Reshaping a nanobody against a PaaI family thioesterase

The starting design was a 123-residue nanobody that had no well-defined resting place on its target, a PaaI family thioesterase from a Gammaproteobacteria bacterium. Every structure and outcome here was computed, and none was measured. Residues are numbered sequentially along each chain, without an antibody numbering scheme.

The target sequence: MRDEQRRSLDGLRARAITIPMPQADRDKWAGGFNQLAAMQHFGATLDLADDKLVRVVLPKVEDHHRGGLGTSAVNGAVIAGMFDCALGVAGVMQFPRQRTGTVELSIKLLRPVVGDTLEFYAVAIKSSKAIAFAESELFSGGRLCALATGMVAIASDRDWAAVP

The starting nanobody: QVQLVESGGGLVQAGGSLRLSCAASGRISSNSVMGWFRQAPGKERESVAAIYVGSGNTHYADSVKGRFTISRDNSKNTVYLQMNSLKPEDTAVYYCAASDNPLYLDLDDFAYWGQGTQVTVSS

The first mutant carried G54F in the binder's CDR2, and its predicted effect was positive. With glycine there, the nanobody had no clear placement. With phenylalanine it settled, laying the new ring against A37 and Q40 on a helical stretch of the target. The ring probably gave the loop a nonpolar foothold that glycine, lacking a side chain, could not. This mutant became the running best.

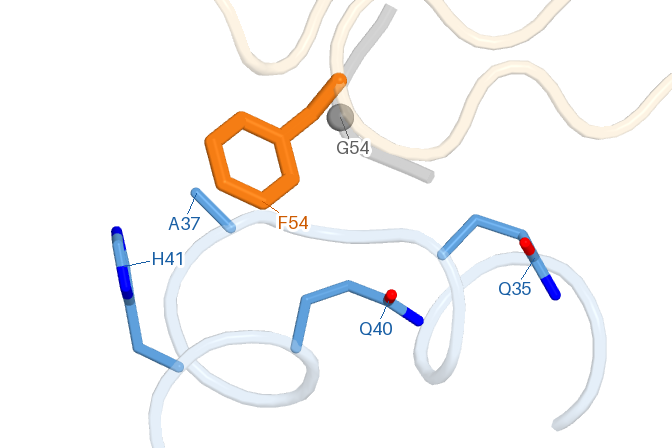
G54F beside target residues Q35, A37, Q40 and H41, with the old side chain in gray, the new one in orange and the target's residues in blue. Only one of the repeated predictions is pictured each time, with dashes for its possible hydrogen bonds; the text follows the consensus of the predictions, so the two can differ.

Combining F54G with A111S in CDR3 sent computed binding sharply down. The ring that had rested on the target's A37 and Q40 was gone, and the placement became uncertain again. The binder's A111 had made no consistent contact. Since this was simply the starting design plus A111S, losing the ring seemed explanation enough, and both changes were dropped.

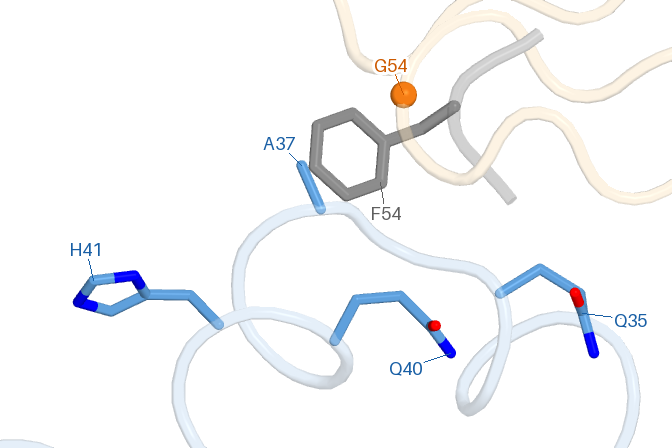
F54G with target residues Q35, A37, Q40 and H41.

N101D, in CDR3, left computed binding about level. Neither asparagine nor aspartate held a lasting contact with the target, so the added negative charge apparently found no partner. The binder's L103 picked up a contact with the target's G32, but the running best stayed as it was.

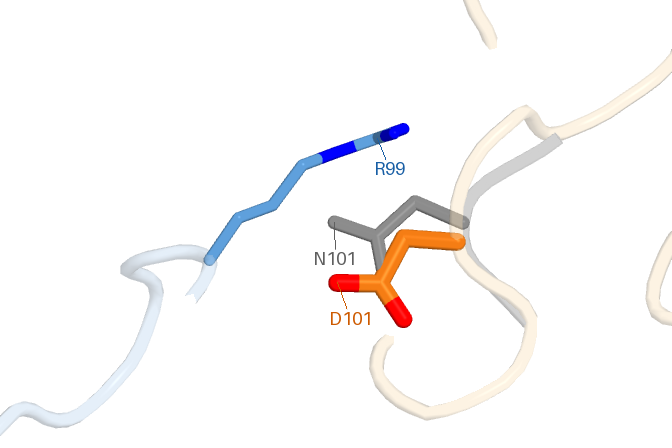
N101D with target residue R99.

The CDR2 change Y52W was predicted to weaken binding. Tyrosine had lain against the target's G32 and Q35, whereas the tryptophan mutant could not be placed reliably. A glycine leaves a helix surface open for a ring to approach closely, and the larger indole may have fitted that spot poorly. Y52 stayed.

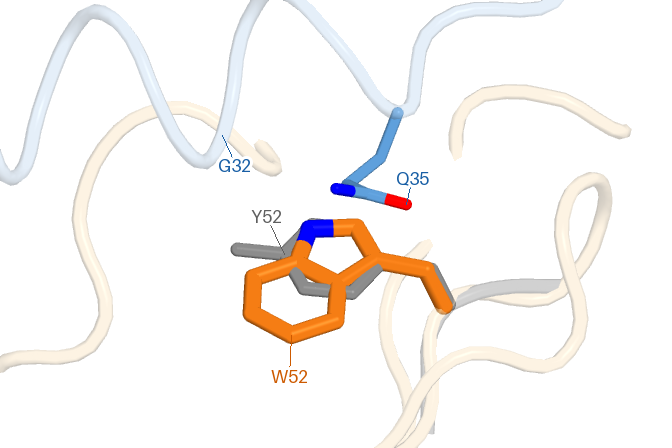
Y52W with target residues G32 and Q35.

For F54H together with Y104K in CDR3, the predicted effect was strongly negative. The nanobody lost its defined position. Besides F54's contacts with the target's A37 and Q40, much had been at stake at the binder's Y104, which leaned on the target's W29 and R97 and hydrogen-bonded to W29 and the R97 backbone. Histidine is more polar than phenylalanine, and lysine might be repelled by the arginine, but the blame could not be divided. Neither change was kept.

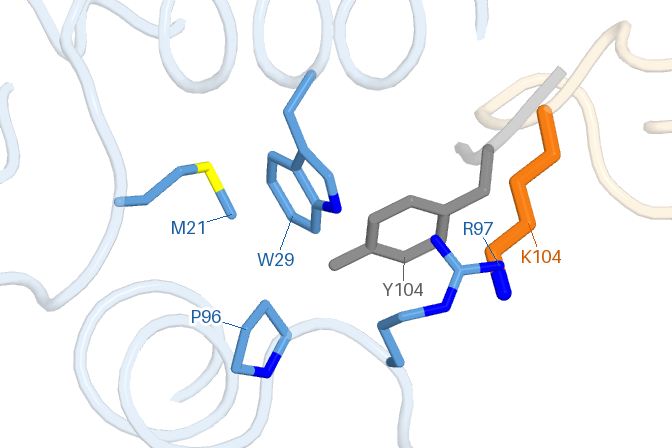
Y104K with target residues M21, W29, P96 and R97.

Computed binding went up with L103M in CDR3. Leucine had touched the target's W29, F33 and L36, a hydrophobic patch, and methionine kept these while also reaching G32. Its unbranched, flexible side chain probably followed the surface more closely. Although the binder's S55 stopped nestling against the target's Q35, this mutant became the running best, carrying G54F and L103M.

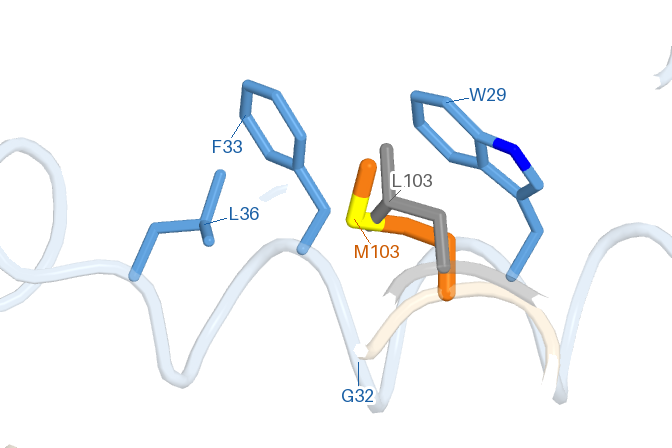
L103M with target residues W29, G32, F33 and L36.

F54W paired with Y104T was predicted to weaken binding greatly. In the running best, F54 now touched the target's H41 as well as A37 and Q40, and Y104 still held W29 and R97. The mutant had no dependable placement. Tryptophan may have been too bulky, or threonine too short to reach tyrosine's partners, or both. The pair was discarded.

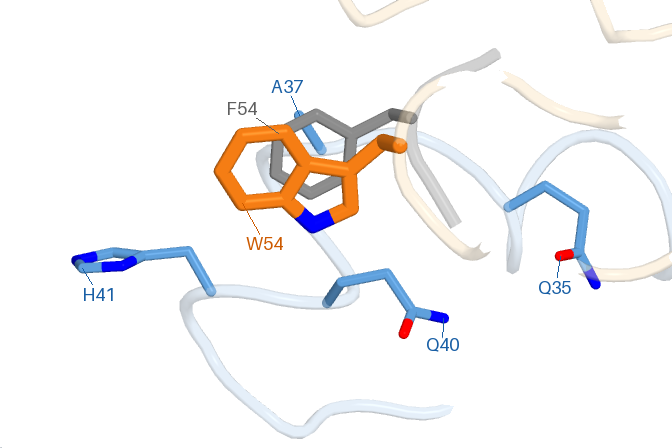
F54W with target residues Q35, A37, Q40 and H41.

In CDR1, N31Y brought a steep fall in computed binding. Asparagine had sat against the target's L36 and hydrogen-bonded to the backbone of A37, while tyrosine made no persistent contact. CDR2 suffered too, as F54 lost the target's Q40 and H41, and the binder's N57 no longer rested against Q35. A large ring in place of a compact polar group seems to have shifted the whole fit, so N31 remained.

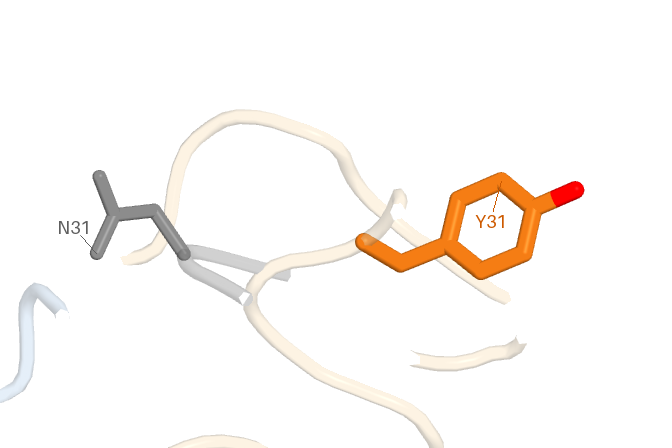
N31Y, with the old binder laid onto the new pose and no target residue close enough to be drawn.

The predicted effect of N31H was negative. Histidine kept the contact with the target's L36 but lost the hydrogen bond to the A37 backbone, and the binder's M103 came away from L36. Even a smaller, polar ring apparently lacked the geometry for that bond. The running best was unchanged.

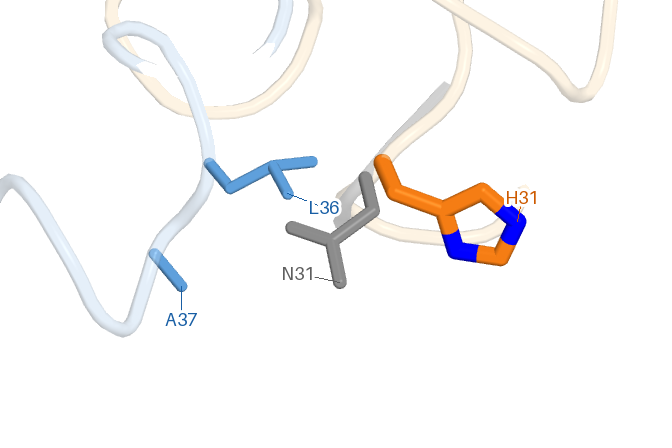
N31H with target residues L36 and A37.

M103W was predicted to weaken binding substantially. Where methionine had spread over the target's W29, G32, F33 and L36, tryptophan left the nanobody without a convincing position. Being hydrophobic was seemingly not enough, since a patch that accepted leucine and methionine may have had no room for a rigid double ring. M103 was retained.

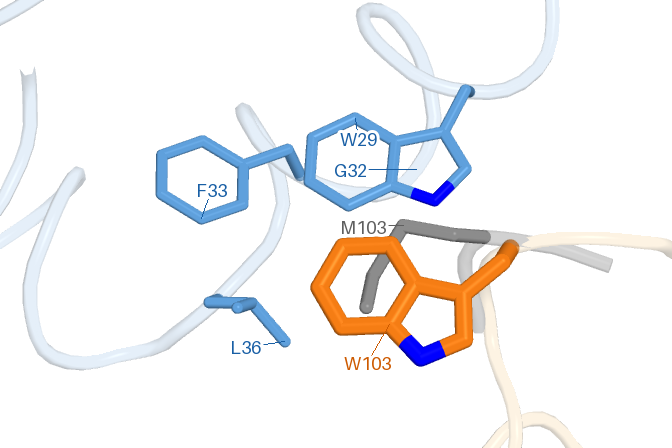
M103W with target residues W29, G32, F33 and L36.

With F54V, computed binding went down. Valine still touched the target's A37 and Q40 but did not extend to H41. A small nonpolar group could thus preserve a defined placement, which glycine had not, though phenylalanine probably covered more surface. F54 stayed.

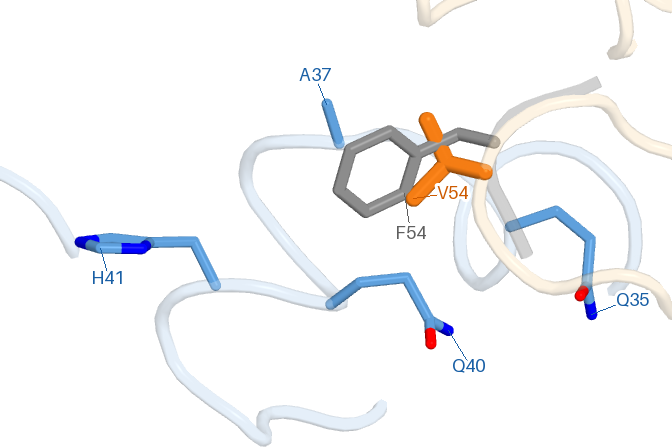
F54V with target residues Q35, A37, Q40 and H41.

Two CDR2 changes, S55K and N57V, together had a large negative predicted effect. Serine and asparagine had each hydrogen-bonded to the target's Q35. Lysine kept serine's contact with Q40, and valine still touched Q35, but both hydrogen bonds vanished. The glutamine's amide likely needed short polar partners, although the cost of each change alone was unknown. Both were set aside.

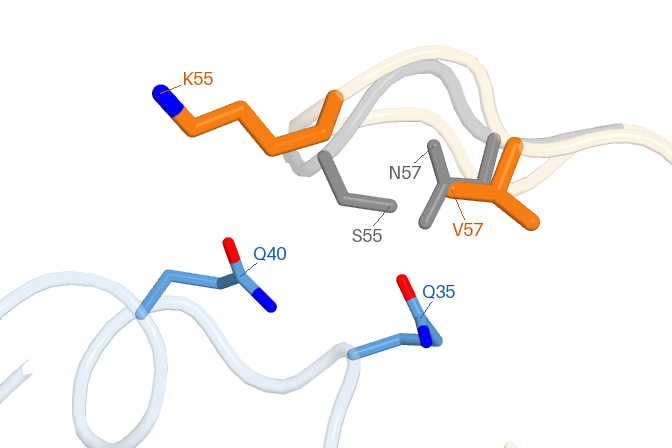
S55K and N57V with target residues Q35 and Q40.

N31D combined with S55T was predicted to strengthen binding. Aspartate, close to asparagine in shape, kept both the contact with the target's L36 and the hydrogen bond to the A37 backbone. Threonine preserved serine's hydrogen bond to Q35 and its contact with Q40, and it also nestled against Q35, plausibly through its extra methyl group. The binder's F54 lost touch with H41. Neither change could be credited alone, and both joined G54F and L103M in the running best.

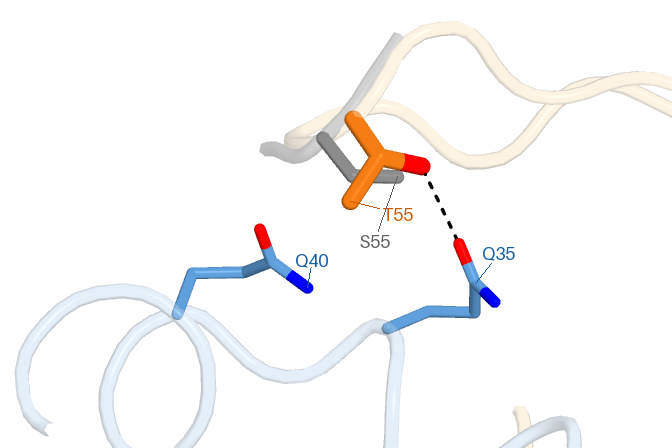
S55T with target residues Q35 and Q40.

M103Q lowered computed binding. Glutamine still reached the target's W29 and F33 but gave up G32 and L36. It is about as long as methionine, which suggests that its polar tip was the poor match for this hydrophobic patch. Methionine was kept.

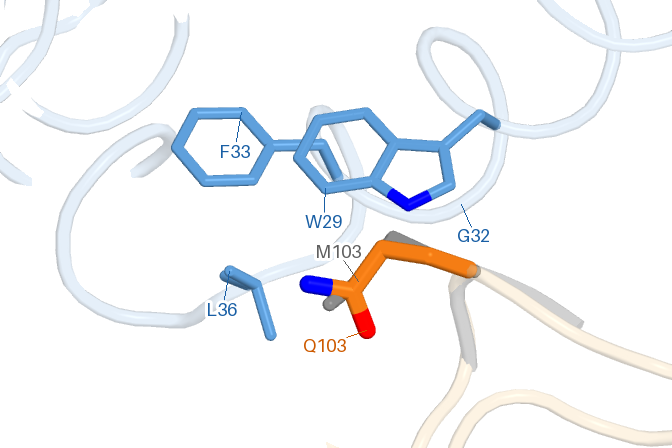
M103Q with target residues W29, G32, F33 and L36.

The predicted effect of Y52L was heavily negative. Leucine held on to the target's Q35 but lost G32, and the binder's F54 regaining H41 did not compensate. Since tryptophan had also fared worse, the position seemed to suit a flat ring of tyrosine's size. Y52 stayed in place.

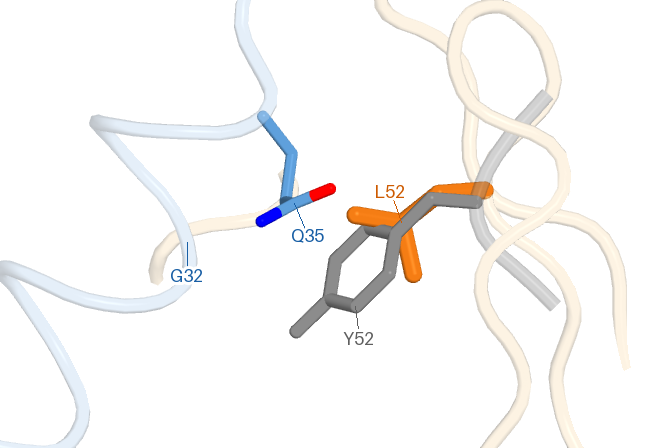
Y52L with target residues G32 and Q35.

The best design overall carried N31D, G54F, S55T and L103M. It was predicted to bind far more strongly than the start, with moderate confidence in the modelled interface.

Its sequence: QVQLVESGGGLVQAGGSLRLSCAASGRISSDSVMGWFRQAPGKERESVAAIYVFTGNTHYADSVKGRFTISRDNSKNTVYLQMNSLKPEDTAVYYCAASDNPMYLDLDDFAYWGQGTQVTVSS

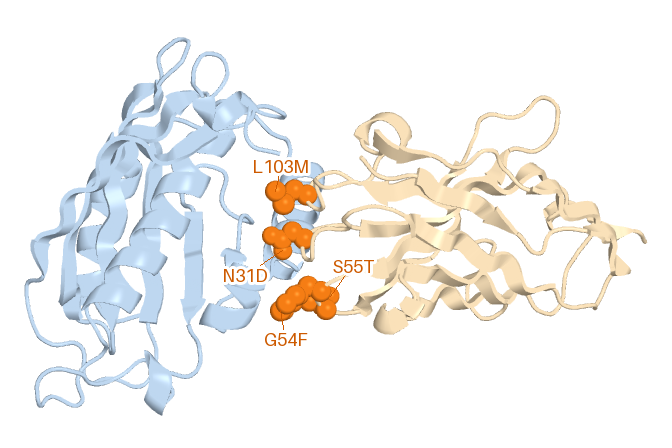
The whole final complex, with the target in pale blue, the binder in pale orange and the side chains that differ from the start as orange spheres.

On the target's helical surface, the predictions favored closely sized side chains. In CDR2, that meant phenylalanine at 54 against the target's A37 and Q40, tyrosine at 52 over G32 and Q35, and short polar residues at 55 and 57, threonine and asparagine, hydrogen-bonding to Q35. In CDR1, they favored a compact aspartate or asparagine at 31, touching L36 and bonding to the A37 backbone.

In CDR3, they favored a flexible hydrophobic methionine at 103 across the target's W29, G32, F33 and L36, with the binder's P102 also against L36. The binder's Y104 linked W29 to the loop residue R97, which formed salt bridges with the binder's D106 and D109. These contacts look worth preserving, though Y104 was never changed alone, and P102 and these two aspartates were never varied.

The predictions argued against rings at 31, tryptophan or leucine at 52, glycine or valine at 54, tryptophan or a polar tip at 103, and giving up the hydrogen bonds to the target's Q35.